# Shaping a helical minibinder against a DUF5615 family PIN-like protein

The target was a DUF5615 family PIN-like protein from a Hyphomicrobiales bacterium: MLPKLLLDECISPWLVSHLWSIGVDATCLRDRGMLRRPDHEVWSLAQQEKRALATINKGDVEALAEVDPCHCGLILIPSGGTRNEQLNYITAAINFVKSTNSPGAWFSGRYLRVGIDGQTTMNRVELPILQSEEDGCAG

The starting design was an 88-residue minibinder: QEEEEEEEEEREMRLLQRINSLEFEILQEADEEEGAEEVERLAAQVSRAHTEYSRNGGKPRDLARSFLRILKRNKITGKTVEELEALA

Structure prediction before any mutation:
């Protein structure tokens, strides 16, 4: 099962129909009447509705995710994209999650960063430090 | 019977995804032909219909009917719209 998404106000609502067409329950922040709200309010709404938050704000929202190991997920995409570029970034994140053993649960306490290279492909996935403790690699 | 319920749910999911695929095709065409502000306003109306569907549940055909009302209000026609009408 794929995660539910909440799209930040900087991401075009144009993506919603496509996401639903590929099995993703997506809604956008504008439908909540929460324009220009502080990041902590947006973050709280995402957790309340059990949706992964998709946004272009990296630092402020990332900090909120780092202090909450039980959050419902975070997707960070590059700023300045057109709606087609935003679609490509979000689709890349969804395809990555589909490849995991537990797509709906993968985001719990984790976040994805979608990178840019010359072809607008995802280059990196960052995991919370808590996940590295299970590897036991640091003797 | 349990098997019949599972088949009905799968059929509804496929119908829902097909309806949304048609809607996205319409939005892609609008994005290529209209101004960015006009497409954004249309997309916002469509997004609200999804939000209401997500919150209240419902049948895929109800969502298709909501999309058709939005398209009619915005004077959008075409073969893809006719296909959506057949599903509603």
């Amino acid at each position: 099962m794929l995660p539910k998404l909440l799209l930040d106000e900087c991401i075009s609502p144009w993506l919603v129909s496509h996401l639903w067409s590929i099995g993703v329950d997506a809604t956008c922040l504008r439908d909540r009447g929460m324009l220009r709200r502080p990041d902590h309010e947006v973050w709280s709404l995402a957790q309340q509705e059990k949706r992964a938050l998709a946004t272009i704000n990296k630092g402020d929202v990332e900090a909120l995710a780092e202090v909450d190991p039980c959050h419902c997920g975070l997707i960070l995409i590059p700023s300045g994209g057109t709606r087609n570029e935003q679609l490509n970034y979000i689709t890349a994140a969804i395809n990555f999650v589909k490849s995991t053993n537990s797509p709906g649960a993968w985001f719990s306490g984790r976040y994805l960063r979608v990178g840019i290279d010359g072809q607008t492909t995802m280059n990196r996935v960052e995991l919370p430090i808590l996940q590295s403790e299970e590897d036991g690699c640091a003797g | 019977q349990e098997e019949e319920e599972e088949e009905e749910e799968e059929r509804e999911m496929r119908l829902l995804q097909r309806i949304n695929s048609l809607e996205f095709e319409i939005l892609q065409e609008a994005d290529e032909e209209e101004g960015a502000e006009e497409v954004e306003r249309l997309a916002a109306q469509v997004s609200r219909a999804h939000t209401e569907y997500s919150r209240n549940g419902g049948k895929p055909r109800d969502l298709a009917r909501s999309f058709l009302r939005i398209l009619k209000r915005n004077k959008i026609t075409g073969k893809t719209v006719e296909e959506l009408e057949a599903l509603a």

The binder's first two helices lay across a target helix bearing Pro13, Trp14, Val16, Ser17, Trp20 and Ser21. Polar target residues bordered this surface, with Arg83 near Trp14, and Asp25, Asp31 and Arg51 beside the binder's second helix. All structures and effects on binding described here came from prediction, and none from laboratory measurement. Each variant was built on, and compared with, the best design so far, called the incumbent.

## The first helix

The edit L27F replaced binder Leu27, which made a backbone hydrogen bond to target Trp14. The predicted change in binding was a large decrease. The variant could not be placed on the target with confidence. A backbone bond needs no particular side chain, but the rigid phenyl ring may have crowded the helices that formed it.

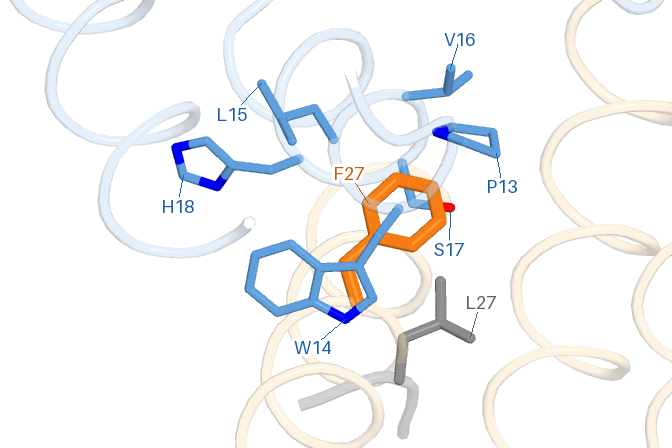
The edit L27F, overlaid on the incumbent's pose near target Pro13, Trp14 and Ser17, with the old side chain gray, the new one orange and target residues blue. In every panel, a dashed line is a polar contact in that particular model; the text counts only contacts that most of the models share.

N20A, Q28W and S47I came together. Binder Asn20 had rested against target Trp20 and Ser21, and Gln28 against Trp14, while Ser47 touched Val16 and hydrogen-bonded to target Asp31. Placed in the incumbent, these edits shifted predicted binding very unfavorably, and no reliable complex emerged. Isoleucine cannot replace serine's hydroxyl and tryptophan needs much more room than glutamine, but no single edit could be blamed.

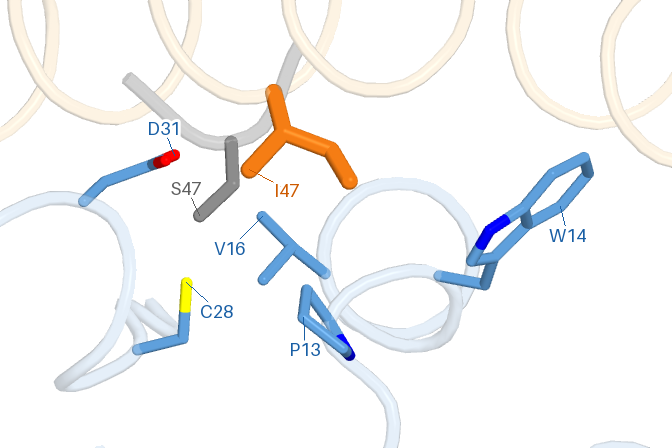
The edit S47I beside target Pro13, Trp14, Val16, Cys28 and Asp31.

S21N altered binder Ser21, which only grazed the target's own Ser21. Computed affinity stood far below that of the incumbent, and the binding arrangement became uncertain. Asparagine is a relatively poor helix former, though so marginal a contact did little to explain the loss.

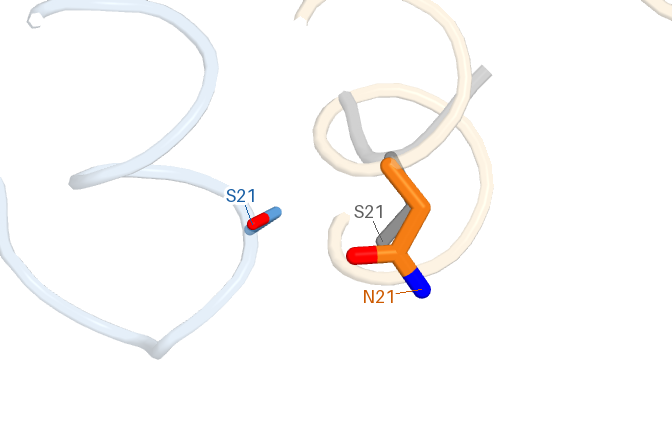
The edit S21N, overlaid on the incumbent's pose beside target Ser21.

S21K changed the same peripheral serine and was paired with L71F, at a third-helix leucine with no lasting target contact. As a result, expected affinity fell sharply. With no dependable model of the complex, an effect of the lysine could not be separated from one of the phenylalanine on the binder's own packing.

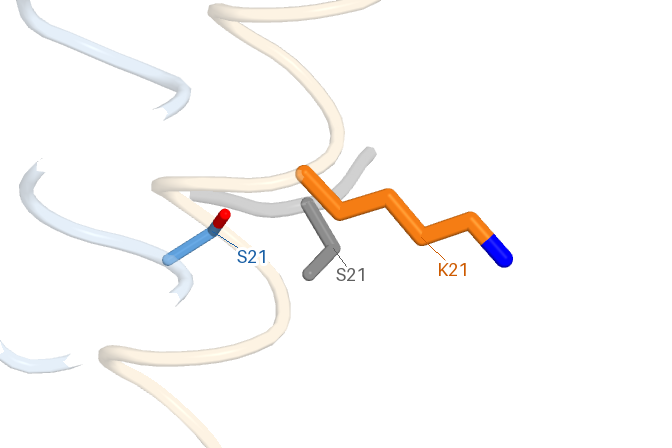
The edit S21K, overlaid on the incumbent's pose next to target Ser21.

E7S replaced a glutamate near the binder's N-terminus that had no regular contact with the target. This variant greatly underperformed the incumbent in predicted binding and found no well-defined position on the target. The contacts offered no explanation, and the starting design remained the incumbent.

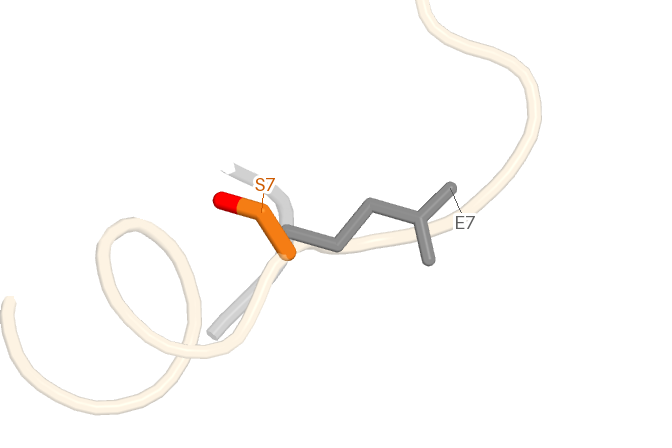
The edit E7S, overlaid on the incumbent's pose, with no target residue near enough to draw.

## The edges at Arg83 and Ser21

A36E and F67H were introduced together. Binder Ala36, at the start of the second helix, scarcely reached target Arg83, and Phe67, in the third, had no steady contact. The predicted change in binding was an increase, and both edits were carried forward. Glu36 formed a salt bridge with Arg83, while His67 stayed out of the interface. Among other shifts, binder His50 gained a hydrogen bond to target Trp20 and binder Glu40 lost one to Ser12. The new charge pair was a plausible contributor, but neither edit was tested alone.

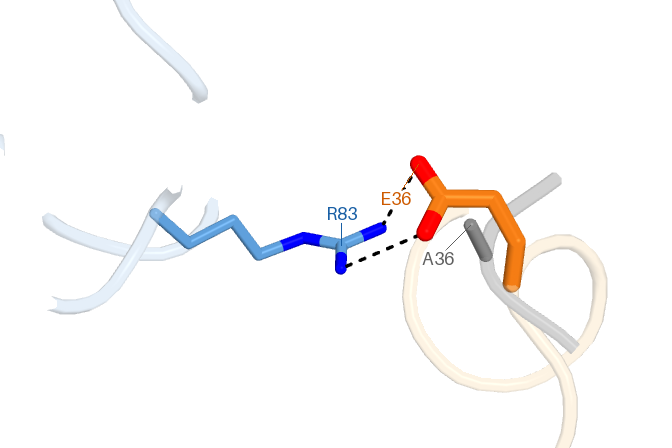
The edit A36E beside target Arg83.

Q17I changed binder Gln17, which brushed target Trp20, Ser21 and Gly23. In the incumbent, it shifted modelled binding favorably, and it was kept. Ile17 packed against target Ser21, suggesting that a compact nonpolar group fitted this edge better than a flexible amide. Binder Glu23 now touched Ser17 and Glu40 regained its bond to Ser12, although the hydrogen bonds from Leu27 and His50 disappeared.

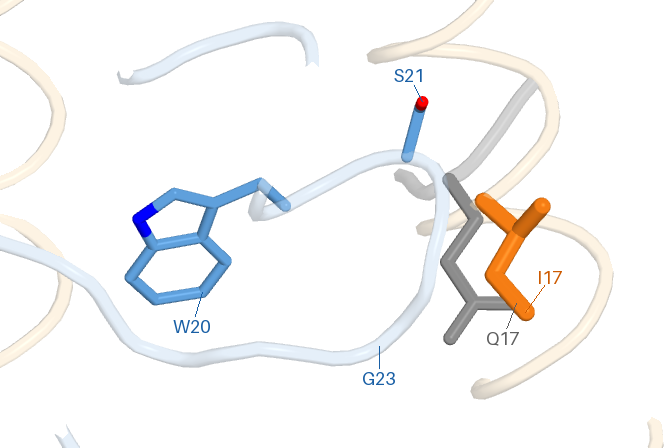
The edit Q17I near target Trp20, Ser21 and Gly23.

## The face around Val16 and Trp20

H50N replaced binder His50, which lay against target Val16, Ser17 and Trp20. Predicted affinity stood below that of the incumbent, so the edit was not retained. Asn50 kept Val16 and Trp20 but no longer reached Ser17. Binder Glu23 also lost Ser17, and Ala43 lost Pro13, while Thr51 gained a hydrogen bond to target Thr27. In this background, the smaller side chain may have left the middle of the site too thinly covered.

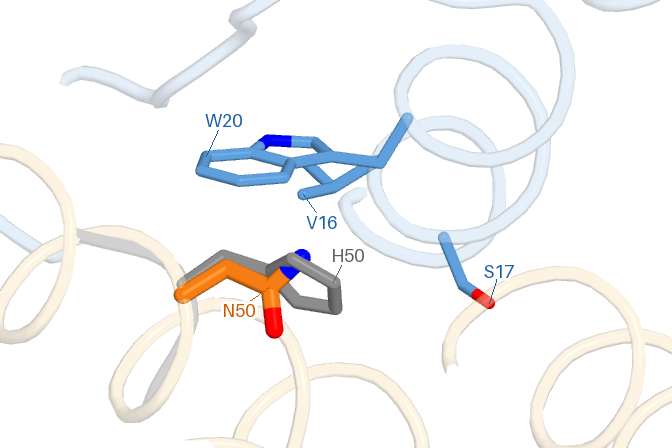
The edit H50N against target Val16, Ser17 and Trp20.

L16R and L27V were combined. Binder Leu16 had packed on target Trp20, and Leu27 by now only skimmed Trp14 and Ser17. Expected affinity dropped steeply as a result, and no trustworthy complex was obtained. Arginine put a charge where a nonpolar group had met the indole, and valine is shorter than leucine and less suited to a helix; either might have mattered.

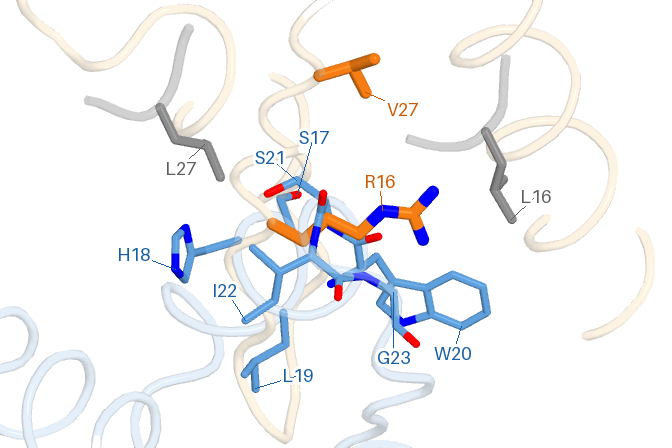
The variant with L16R and L27V, overlaid on the incumbent's pose near target Ser17, Trp20 and Ser21.

E36Q, H50Y and S54Q all fell in the second helix. Binder Glu36 had only slight contact with target Arg83 in the incumbent, His50 covered Val16, Ser17 and Trp20, and Ser54 touched Trp20 while hydrogen-bonding to Asp25 and Arg51. The variant underperformed the incumbent by a wide margin in computed binding, and its placement was unresolved. Two larger side chains may have crowded Trp20, though the simultaneous loss of a charge left the cause open.

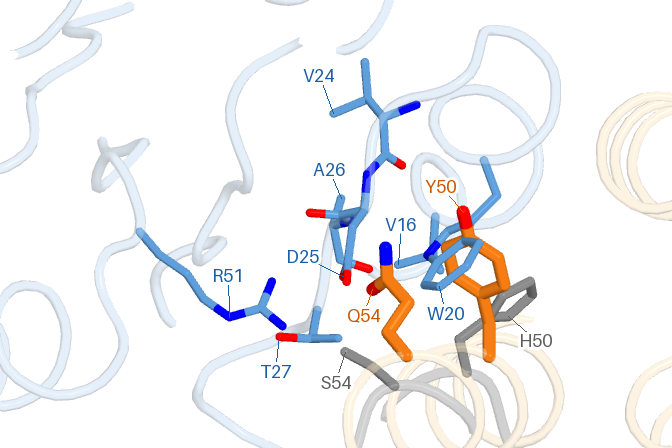
The edits H50Y and S54Q, overlaid on the incumbent's pose near target Val16, Trp20, Asp25 and Arg51.

S21K, E23V and H50N were then applied together. Binder Ser21 barely met target Ser21, Glu23 lay on Ser17, and His50 again spanned Val16, Ser17 and Trp20. The predicted change in binding was a gain, and all three edits entered the incumbent. Lys21 packed on target Ser21, Val23 on Ser17, and Asn50 on Val16 and Trp20. Binder Asn20 also reached Ser17, and Ala44 reached Pro13.

Because H50N alone had lowered predicted affinity in the same background, the gain presumably depended on one or both of its partners. Val23 and Asn20 may have supplied the cover for Ser17 that Asn50 could not. The result also showed that Lys21 was not harmful in every setting.

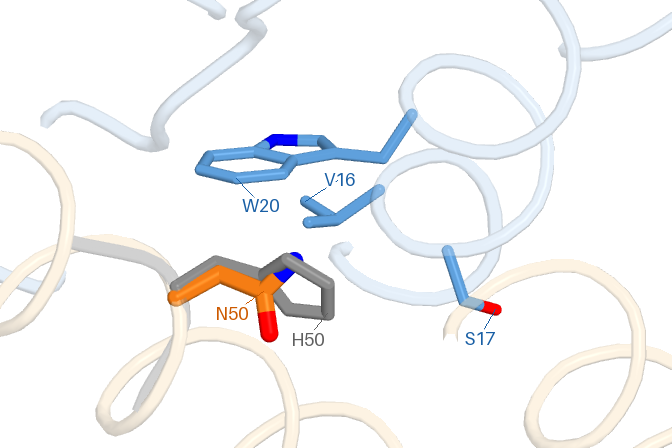
The edit H50N in the three-edit variant, beside target Val16, Ser17 and Trp20.

L27V, S47F and Y53G touched separate parts of the site. Binder Leu27 packed on target Trp14, Ser47 met Val16 and hydrogen-bonded to target Asp31, and Tyr53 lay on Trp20. Together, the edits shifted modelled binding strongly for the worse, leaving no credible docked structure. Phenylalanine brought bulk without a hydroxyl, and glycine removed an aromatic contact and probably loosened the helix, but their shares were unknown.

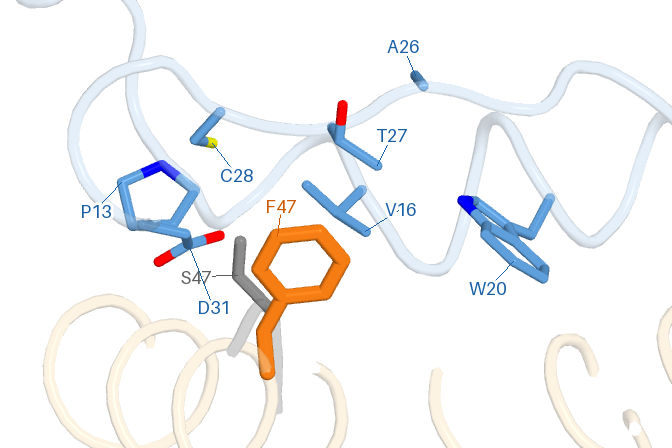
The edit S47F, overlaid on the incumbent's pose near target Pro13, Val16, Trp20 and Asp31.

## Pro13, Trp14 and the polar border

A43R replaced binder Ala43, which sat against target Pro13. Predicted affinity stood far below that of the incumbent. Arg43 lost Pro13 and hardly touched Trp14, and across the interface binder Ile17, Asn20 and Phe24 lost contact with target Ser21, Ser17 and Leu87, respectively. A long, charged side chain probably could not fit where a methyl group had allowed close approach.

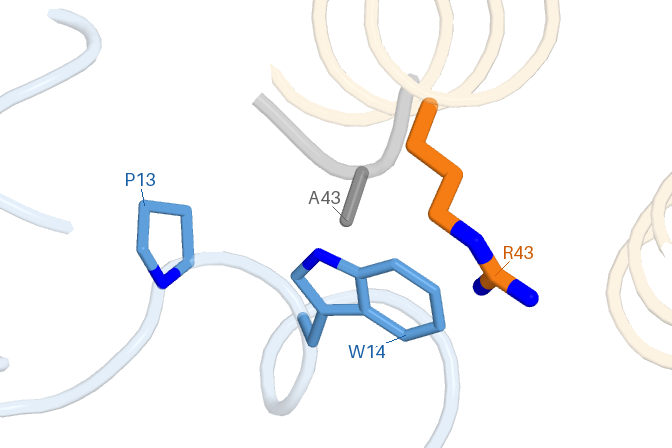
The edit A43R beside target Pro13 and Trp14.

N20A, S47R and S54W altered three polar binder residues. Asn20 had touched target Ser17, Trp20 and Ser21; Ser47 had touched Val16 and bonded to Asp31; and Ser54 had touched Trp20 and bonded to Asp25 and Arg51. As a result of these edits, computed affinity decreased greatly. The binder moved to another surface, with Ala20 on target Val67 and Pro69, Trp54 on Val67, and Arg47 against Cys70 and Cys72, hydrogen-bonding to the Cys70 backbone. The original site may have had no room for such large replacements of its serine partners.

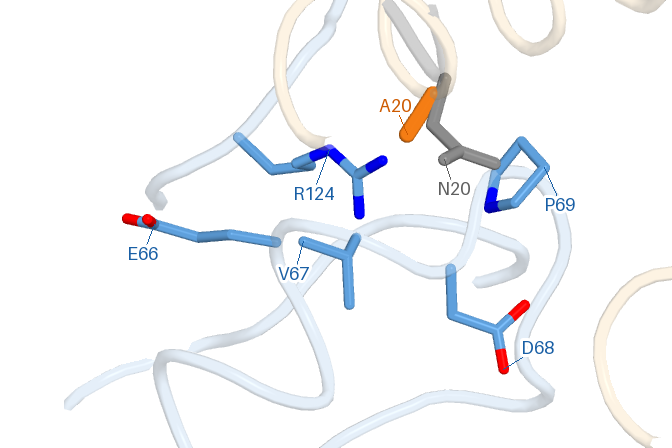
The edit N20A, with the earlier binder overlaid on the variant's pose, near target Glu66, Val67, Asp68 and Pro69.

A30V and V39A were paired. Binder Ala30 had no persistent target contact, whereas Val39 packed on target Trp14 and Arg83. This variant roughly matched the incumbent in predicted binding and was not adopted. Val30 remained outside the interface, and Ala39 retained only Trp14. Binder Glu36 packed on Arg83 and formed a salt bridge with it, perhaps compensating, while Ala43 exchanged Pro13 for Trp14.

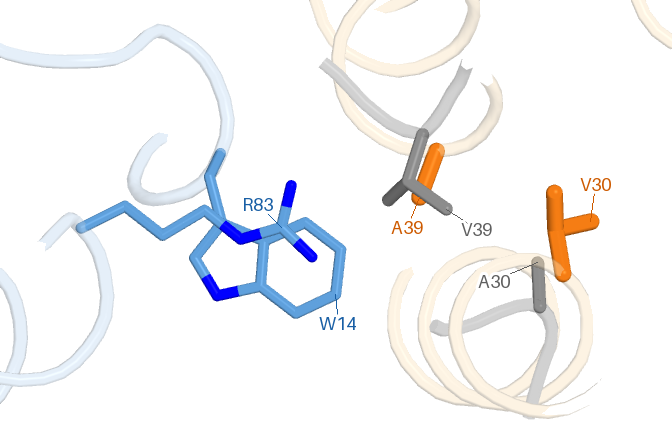
The edits V39A and A30V, with target Trp14 and Arg83.

F24Q was combined with S54Y. Binder Phe24 had spanned target Trp14, Ser17, His18 and Leu87, and Ser54 had touched Trp20 and hydrogen-bonded to Asp25 and Arg51. The predicted change in binding was a decrease. Gln24 kept only His18, and Tyr54 packed on target Glu49 and Arg51 without the serine's bonds. Binder Leu27, Asp31 and Val39 all lost Trp14, although Ala43 gained it. Poorer burial of Trp14 and the missing hydrogen bonds were both plausible causes.

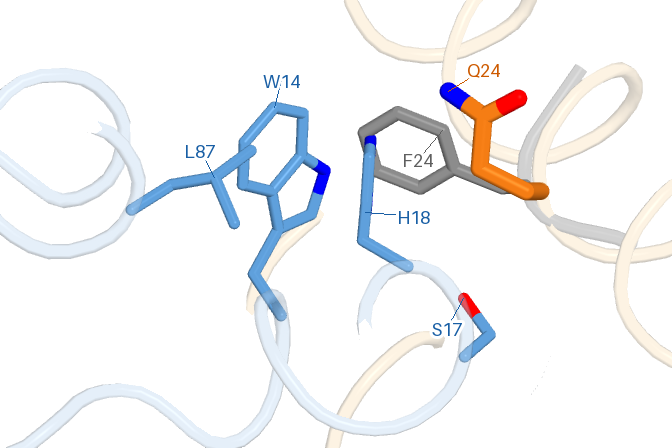
The edit F24Q among target Trp14, Ser17, His18 and Leu87.

E36V replaced binder Glu36, whose contact in the incumbent was a backbone hydrogen bond to target Arg83. The edit left modelled binding about where it was and was not carried forward. Val36 made the same bond, which suggested that the carboxylate was dispensable here, perhaps because binder Asp31 and Glu40 already paired with Arg83.

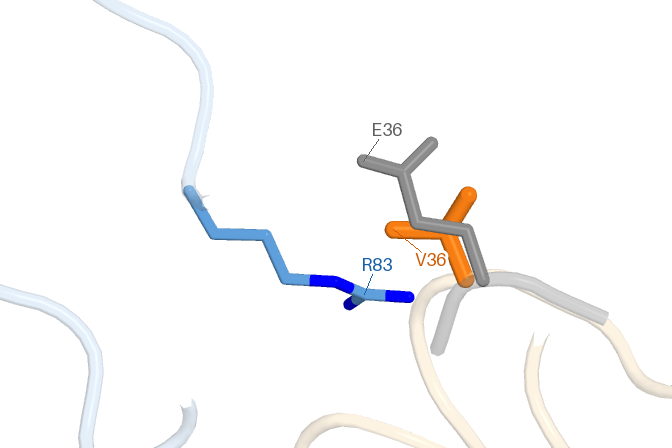
The edit E36V beside target Arg83.

## What the target wants from a binder

The best design overall carried Q17I, S21K, E23V, A36E, H50N and F67H. It had a confidently modelled interface and was predicted to bind far better than the start.

Its sequence was: QEEEEEEEEEREMRLLIRINKLVFEILQEADEEEGEEEVERLAAQVSRANTEYSRNGGKPRDLARSHLRILKRNKITGKTVEELEALA

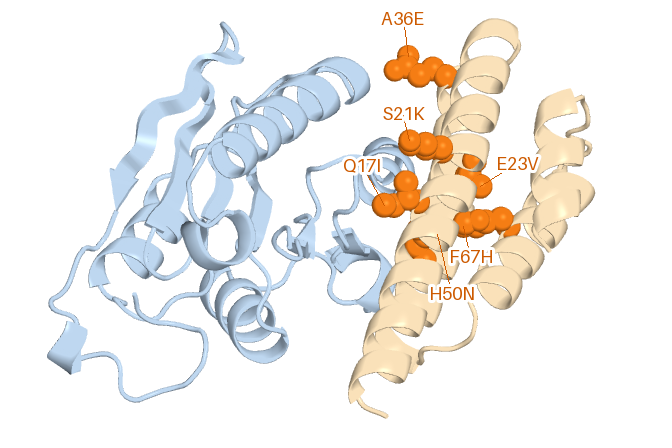
The whole final complex, with the target pale blue, the binder pale orange and side chains that differ from the start as orange spheres.

The predictions favored largely nonpolar cover for the target's two interface tryptophans: binder Phe24, Leu27 and Gln28 around Trp14, and Leu16, Tyr53 and Leu63 around Trp20. Between them, Asn20 and Val23 met target Ser17. Isoleucine at binder position 17 improved predicted binding on its own, whereas Lys21, Val23 and Asn50 were favored only as a set.

Along the second helix, the predictions favored small side chains: alanine at 43 against target Pro13, and serines at 47 and 54 to hydrogen-bond with target Asp31, Asp25 and Arg51. Binder Asp31 and Glu40 supplied acidic partners for Arg83, while positions 36 and 39 tolerated some variation.

The clearest things to avoid, each modelled singly, were arginine at 43, phenylalanine at 27 and asparagine at 21. Every variant that enlarged Ser47 or Ser54, or replaced Leu16, Phe24 or Tyr53, also lost predicted affinity, though always alongside other edits. The large computed loss with E7S warned that even positions away from the interface could not be assumed free to change.